# Side-chain edits in a minibinder against a histidine phosphatase family protein

The site posed a mixed chemical problem: arginines and histidines, which need polar partners, shared a surface with leucine, proline and threonine side chains that offered nonpolar contact. The target was a histidine phosphatase family protein from a Gammaproteobacteria bacterium, and the binder was a helical protein of 66 residues. Every structure and binding outcome here was predicted from a modelled interface, not measured.

Target sequence: MKHKLLWIIRHGHAANSLDIPDFERPLSEKGQEQALRVGRCIHSATGAPEFILTSSAPRATATAKLLARESYIVVEQQEHLYLATVDELLVAARAIPCDIRSAAVVGHNPGITRLANLLADQTKYQLPPLGAVCFCTTHPWEDIGLSPLRVLRFISPNEDTA

Starting binder: SRLIRYFERVKEFLKEYDEDDYSDFLALLERFKRKPTEKSAEQLFNLIKMIRRKHGKKFIKYMSRN

Predicted complex (target, then binder):
């Protein structure tokens, strides 16, 4: 049985209170630490992504690049994924090349959280920065979102220290 | 507008109590102000639903003060 893995990931903590356009806000040092920690967890799992689809916002691309520590991981940026809706995220996920067996989508709230809940067919996630949910399916990428996927793993950085 | 004032109040809450969601909300609010559509308002309301779920009574109490 051929399985596909789909990781739904919110970008890491971004620098706040900068006098620059929101799109340009960079990943913070805290966000970099979160990405490294979550990246270690993802790469120790049996289904580390080989393809990462990300919003082109610098905080998201930096997250994706830190997660893609391995040279064989392709990082693809798309401008329309910046603050994307669930529907826009689904369109992008459905276009993942058919030969990819494990992929990640790095995006923004609320869309990225809503995508995770849609795929789980329950309202149970409120993704924090670098929160990640791994889903499993035997369906082709083009059918993502037509039926619920099985949740394999939820990873979050231990940054919810309140 | 009343709607804009409501969103500004949510922004103030997030700035003080939830930096993780503050920046996404701010960006969506600026998008809505430039082009107020049903779609852009819906994105803000979806994030507010998440915020309300996350913060519970603290959020409700904050939004009811004057």
């Amino acid at each position: 049985m051929k399985h596909k893995l789909l990781w739904i990931i919110r970008h890491g903590h971004a620098a706040n209170s900068l006098d620059i356009p929101d799109f340009e806000r960079p990943l913070s040092e805290k966000g970099q630490e979160q990405a490294l920690r979550v990246g270690r967890c993802i790469h120790s799992a049996t289904g580390a992504p080989e393809f990462i689809l990300t919003s082109s916002a610098p905080r998201a691309t930096a997250t994706a690049k830190l997660l893609a520590r391995e040279s064989y991981i392709v990082v693809e940026q798309q401008e329309h994924l910046y603050l994307a809706t669930v529907d826009e995220l689904l369109v992008a996920a459905r276009a993942i090349p058919c030969d990819i067996r494990s992929a990640a989508v790095v995006g923004h709230n609320p869309g990225i959280t809503r995508l995770a809940n849609l795929l789980a067919d329950q309202t149970k996630y409120q993704l924090p920065p670098l929160g990640a949910v791994c889903f499993c399916t035997t369906h082709p990428w083009e059918d993502i979102g037509l039926s619920p996927l099985r949740v394999l793993r939820f990873i979050s950085p231990n940054e919810d220290t309140a | 507008s009343r709607l804009i004032r409501y969103f500004e109040r949510v922004k103030e809450f997030l700035k003080e109590y939830d930096e993780d969601d503050y920046s996404d909300f701010l960006a969506l609010l600026e998008r809505f102000k430039r082009k107020p559509t049903e779609k852009s308002a819906e994105q803000l309301f979806n994030l507010i639903k998440m915020i309300r779920r996350k913060h519970g009574k603290k959020f409700i109490k904050y939004m009811s003060r004057n």

Each step edited the best design so far and was compared with it.

## Step 1: L26S

Binder L26, in helix 2, had no lasting target contact. Changing it to serine made the design far less likely to bind, by the model, and the edit was dropped. Serine made no lasting contact either, so the interface did not explain the loss.

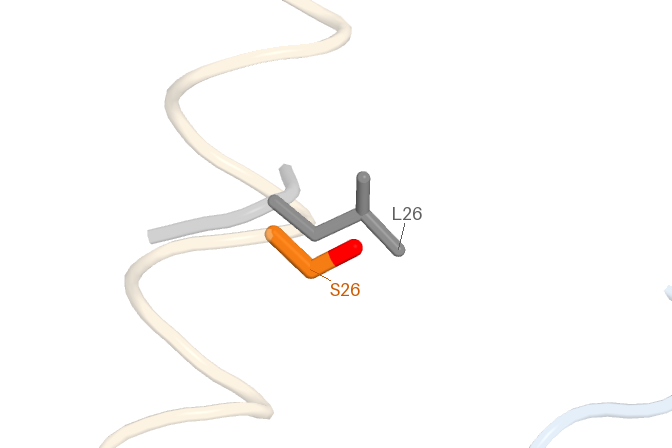
L26S, with no target residue near enough to draw; close-ups show the old side chain in gray, the new in orange and target residues in blue. These views use one predicted model apiece and draw its polar contacts as dashes; the text goes by what most predictions agree on, which may be fewer bonds.

## Step 2: E19L, D20W, N46E and K54L

In helix 2, binder E19 hydrogen-bonded to target H13, while D20 made a backbone hydrogen bond with target R10 and touched P129. In helix 3, N46 lay against target P110 and hydrogen-bonded to R114, and K54 grazed Q126. The predicted effect was negative, and the set was discarded.

W20 spread over target L127 to P129, and E46 paired with R114. However, L19 lost H13, and binder D21 lost its salt bridge to R10. Those losses may have outweighed the gains, but no edit could be singled out.

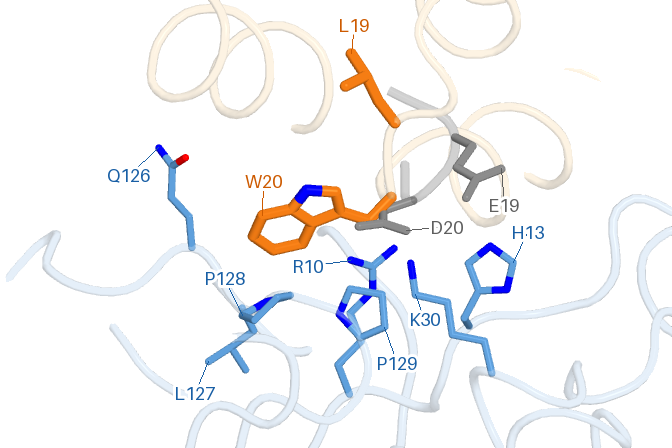
D20W and E19L near target R10, H13 and P129.

## Step 3: Q43L

Binder Q43, in helix 3, hydrogen-bonded to the backbone of target L83 and rested on T85. With leucine, the design was more likely to bind, by the model, and became the best design so far. L43 gave up the hydrogen bond but reached target P110 as well as T85, suggesting that this patch suited a nonpolar side chain.

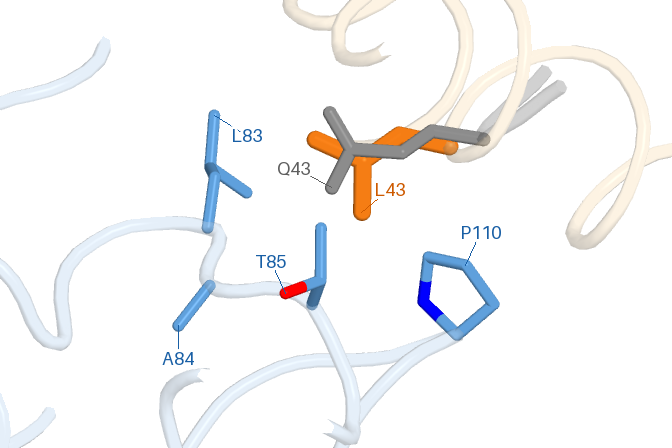
Q43L beside target L83, T85 and P110.

## Step 4: K15V

Binder K15, in helix 1, made no persistent target contact. Valine had a negative predicted effect and was not kept. It also stayed clear of the target; its poor helix propensity was one possible cause.

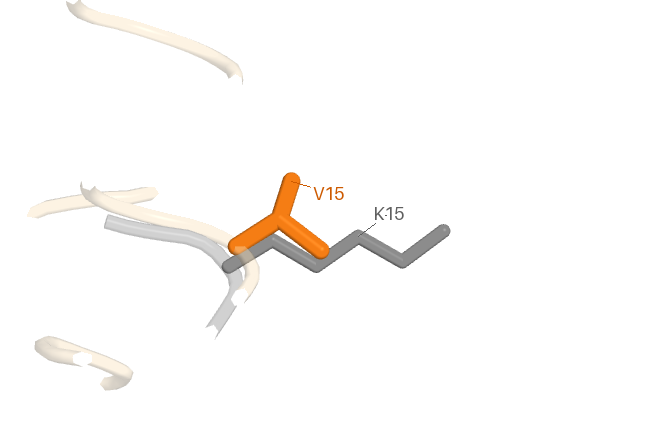
K15V, with no target residue close enough to show.

## Step 5: L43Q, N46L, L47F and R53E

All these edits lay in helix 3. Binder L43 touched target T85 and P110, N46 touched P110 and R114, L47 touched P110, and R53 touched T123 and Q126. The edited design was less likely to bind, by the model, and was set aside.

F47 added contact with target N109, but Q43 traded P110 for its old hydrogen bond, L46 kept only R114, and E53 scarcely reached its neighbours. Reduced coverage of P110 may have contributed.

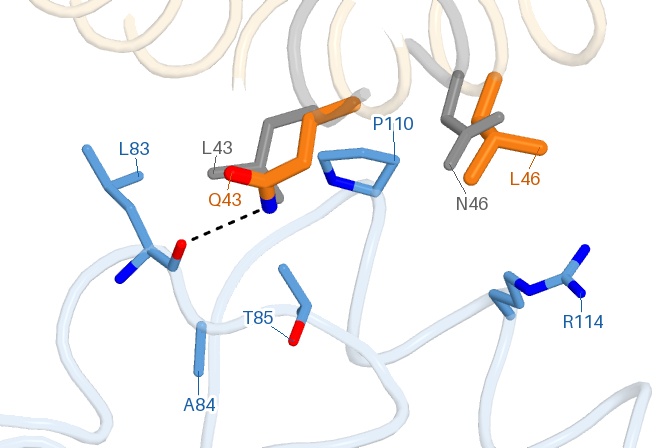
L43Q and N46L near target T85, P110 and R114.

## Step 6: D21Y

Binder D21, in helix 2, formed a salt bridge with target R10. Tyrosine left predicted binding about the same and was not adopted. Y21 hydrogen-bonded to target Q126, and binder D24 lost salt bridges to target R25 and R59. Binder D20 took over the pairing with R10, which may have cushioned the change.

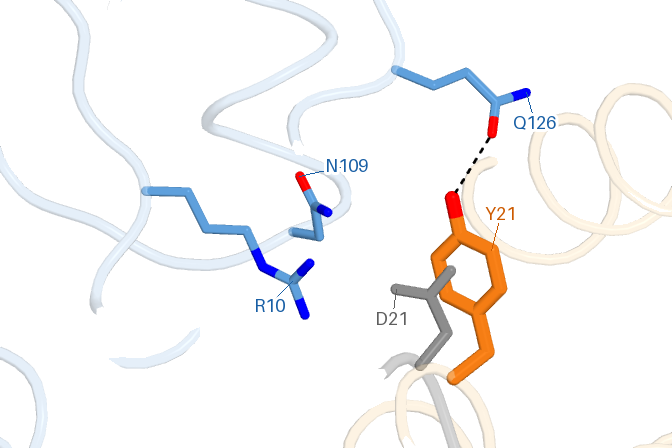
D21Y with target R10, N109 and Q126.

## Step 7: E19P

Binder E19 hydrogen-bonded to target H13. The predicted effect of proline was neutral, so glutamate stayed. P19 had no lasting target contact, implying that the hydrogen bond contributed little.

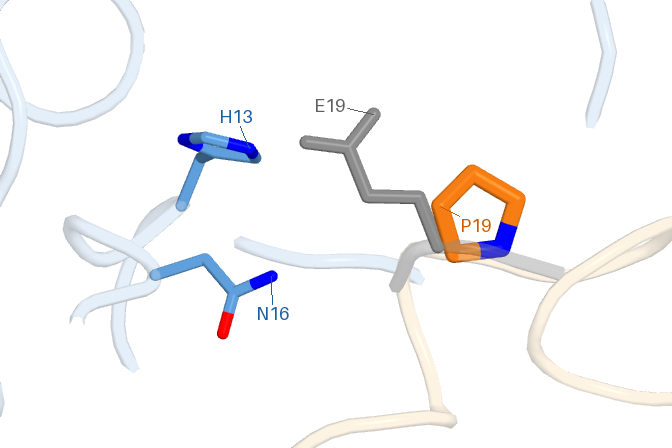
E19P near target H13 and N16.

## Step 8: A27G

Binder A27, in helix 2, sat against target D22. Glycine had a positive predicted effect and was carried forward. G27 made a backbone hydrogen bond with target D22, while binder S23 gained hydrogen bonds to target R25 and D24 gained one to H11, though D24 lost its R25 salt bridge. Removing the methyl group probably let the helix settle closer.

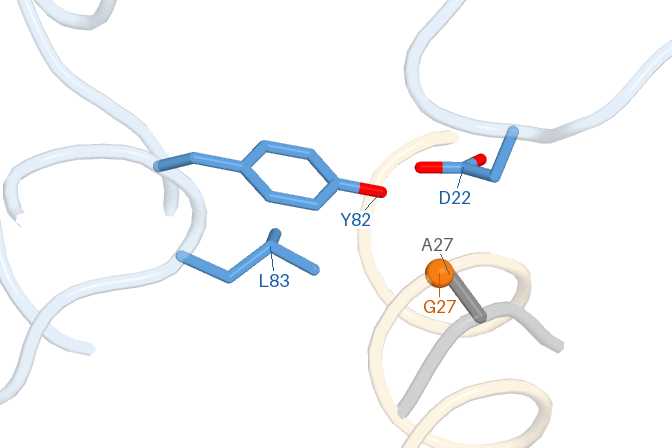
A27G facing target D22, Y82 and L83.

## Step 9: Y22L

Binder Y22, in helix 2, only brushed target N16. With leucine, the design was about as likely to bind, by the model, and the edit was not retained. L22 rested more fully on N16, a gain perhaps offset by lost salt bridges from binder D21 to target R10 and from D24 to R59.

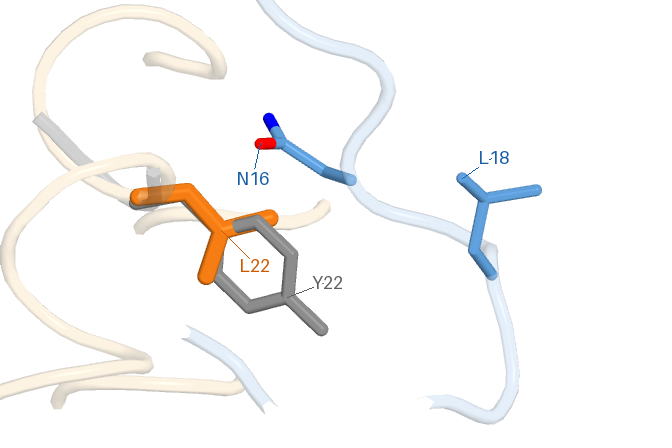
Y22L beside target N16 and L18.

## Step 10: D20G, Y22D, R31K and N46L

Binder D20 contacted target R10 and P129, Y22 skimmed N16, and N46 touched P110 and R114. Binder R31, in helix 2, hydrogen-bonded to the backbone of target Y82 and L83. Together the edits had a negative predicted effect, and none was kept.

The binder's new D22 replaced D21 in pairing with target R10, and L46 preserved the earlier contacts. G20 and K31 made only glancing contact. Lysine offers fewer hydrogen-bond donors than arginine, a plausible cost that this combination could not isolate.

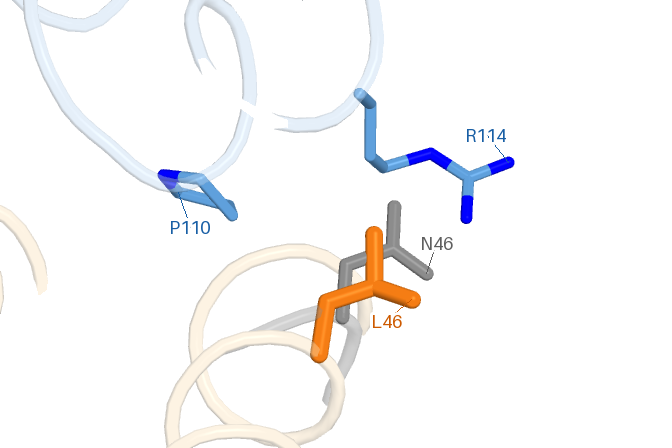
N46L against target P110 and R114.

## Step 11: L43Q, N46L, L47F and M50L

Binder L43, N46 and L47 all touched target P110, with L43 also on T85 and N46 on R114. M50, also in helix 3, lay on P110 and T113 and made a backbone hydrogen bond with Q126. Predicted binding was essentially unchanged, and the best design so far stood.

Q43 regained its bond to target L83, F47 reached N109, and L50 lay across P110, T113 and Q126. Unlike in step 5, every edited position still touched P110, which may explain the tolerance.

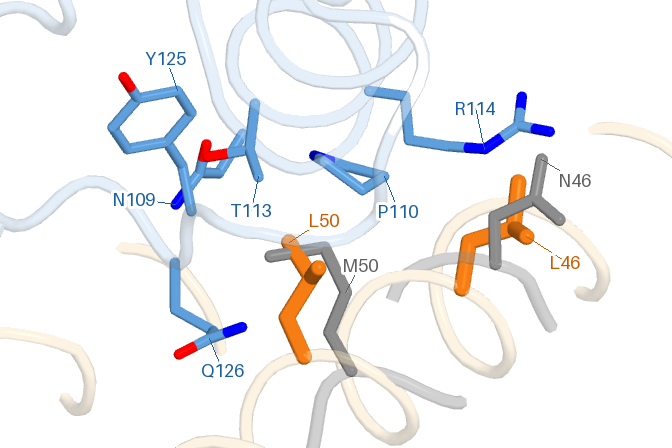
M50L and N46L near target P110, T113, R114 and Q126.

## Step 12: Y22L, L26S, E42N and N46D

Binder Y22 grazed target N16, and L26 grazed target N16 and D22. E42, in helix 3, had no lasting contact, while N46 touched target P110 and R114. The combination was more likely to bind, by the model, and became the best design so far.

D46 added a salt bridge to R114, L22 rested on N16, and binder D24 gained contacts with target L83 and H108. S26 and N42 made little or no contact. The charge pair was a plausible contributor, though glutamate had also formed it in the unfavorable set of step 2. L26S had been strongly negative alone, so its effect evidently depended on context.

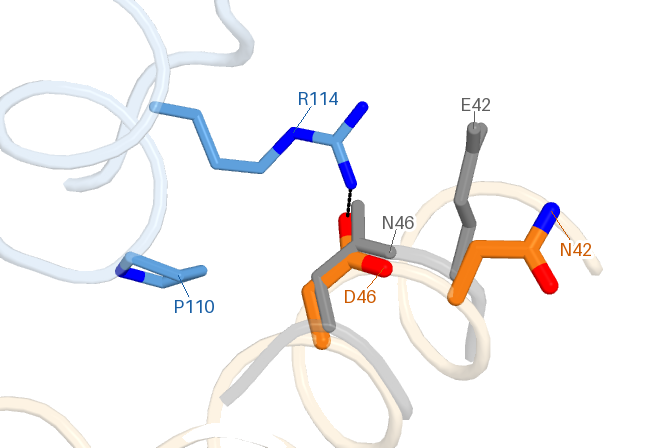
N46D and E42N near target P110 and R114.

## Step 13: L28Y

Binder L28, in helix 2, lay against target L83. Tyrosine had a large negative predicted effect and was rejected. Y28 added a hydrogen bond to the L83 backbone and contacts with target N109 and P110, but binder K39 lost target T85 and its salt bridge to E88. The bulkier ring probably displaced neighbouring parts of the interface.

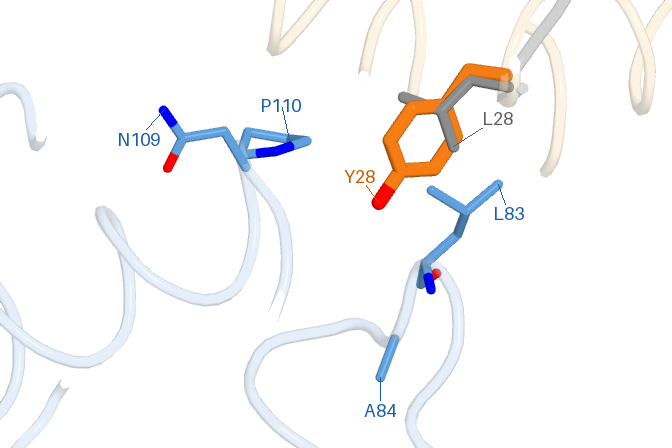
L28Y among target L83, N109 and P110.

## Step 14: R53T

Binder R53 now made only marginal contact with target T123 and Q126. The model found threonine about equally likely to bind, and arginine remained. T53 just reached Q126, consistent with a peripheral position.

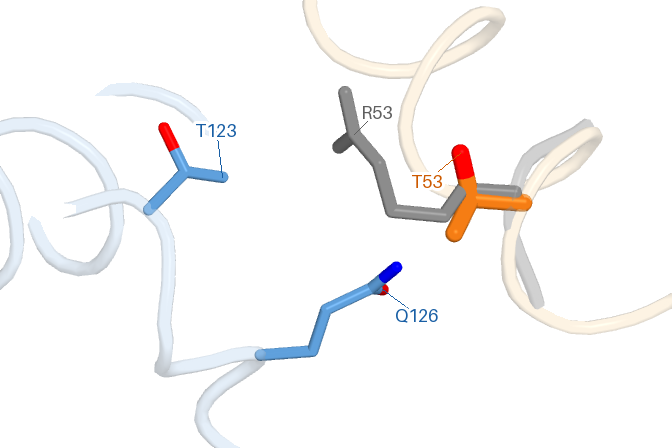
R53T near target T123 and Q126.

## Step 15: M50N

Binder M50 spanned target N109, P110, T113 and Q126. Asparagine made binding much less likely, by the model, so methionine stayed. N50 only brushed T113 and Q126, and binder D21 lost its salt bridge to target R10. The short, polar side chain apparently could not cover a surface that leucine had largely covered in step 11.

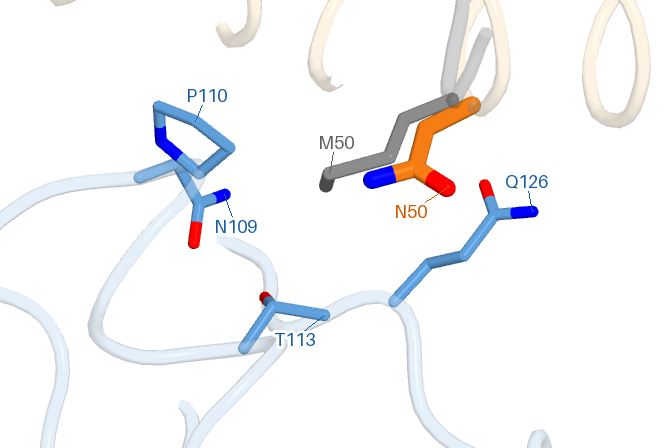
M50N with target N109, P110, T113 and Q126.

## Step 16: G27N

Binder G27 lightly touched target D22, Y82 and L83. The predicted effect of asparagine was strongly negative, and glycine was retained. N27 pressed against those residues and hydrogen-bonded to Y82, but binder E30 lost its bond to the backbone of target D22 and sat near that residue's like charge. Together with step 8, this suggested there was little room for a side chain.

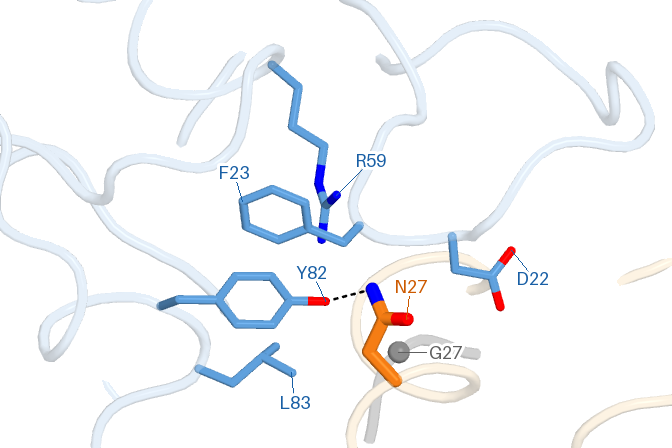
G27N facing target D22, Y82 and L83.

## What the predictions favored

The overall best design came from step 12 and carried Y22L, L26S, A27G, E42N, Q43L and N46D. It was far more likely to bind than the starting design, by the model, and its interface was predicted with confidence.

Final binder: SRLIRYFERVKEFLKEYDEDDLSDFSGLLERFKRKPTEKSANLLFDLIKMIRRKHGKKFIKYMSRN

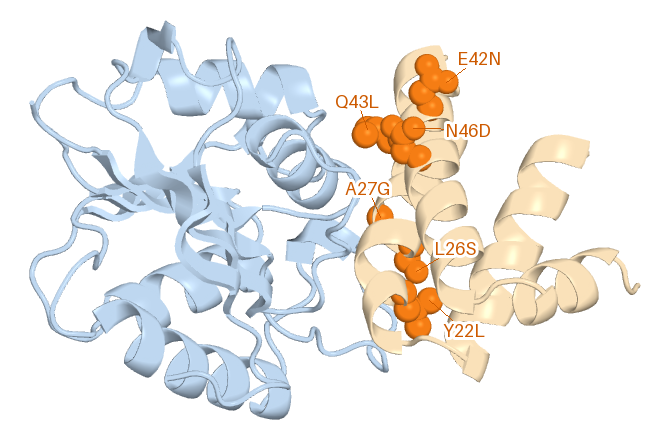
The final complex, with the target in pale blue, the binder in pale orange and side chains that differ from the start as orange spheres.

The predictions favored nonpolar side chains around target P110, supplied by binder L43, L47 and M50. They also favored a close fit near target Y82 and L83, with glycine at binder position 27 and leucine rather than tyrosine at 28.

Charged contacts completed the modelled interface, although their individual contributions were mostly untested. Binder D21 and D24 paired with target R10, D24 with R59, D46 with R114 and K39 with E88, while R31 hydrogen-bonded to the backbone of Y82 and L83. Binder positions 19 and 53 tolerated single changes, and 21 did so when a neighbouring aspartate took over.

The predictions argued against bulk at binder positions 27 and 28, a short polar residue at 50, and assuming that positions away from the target, such as 15, were free to change.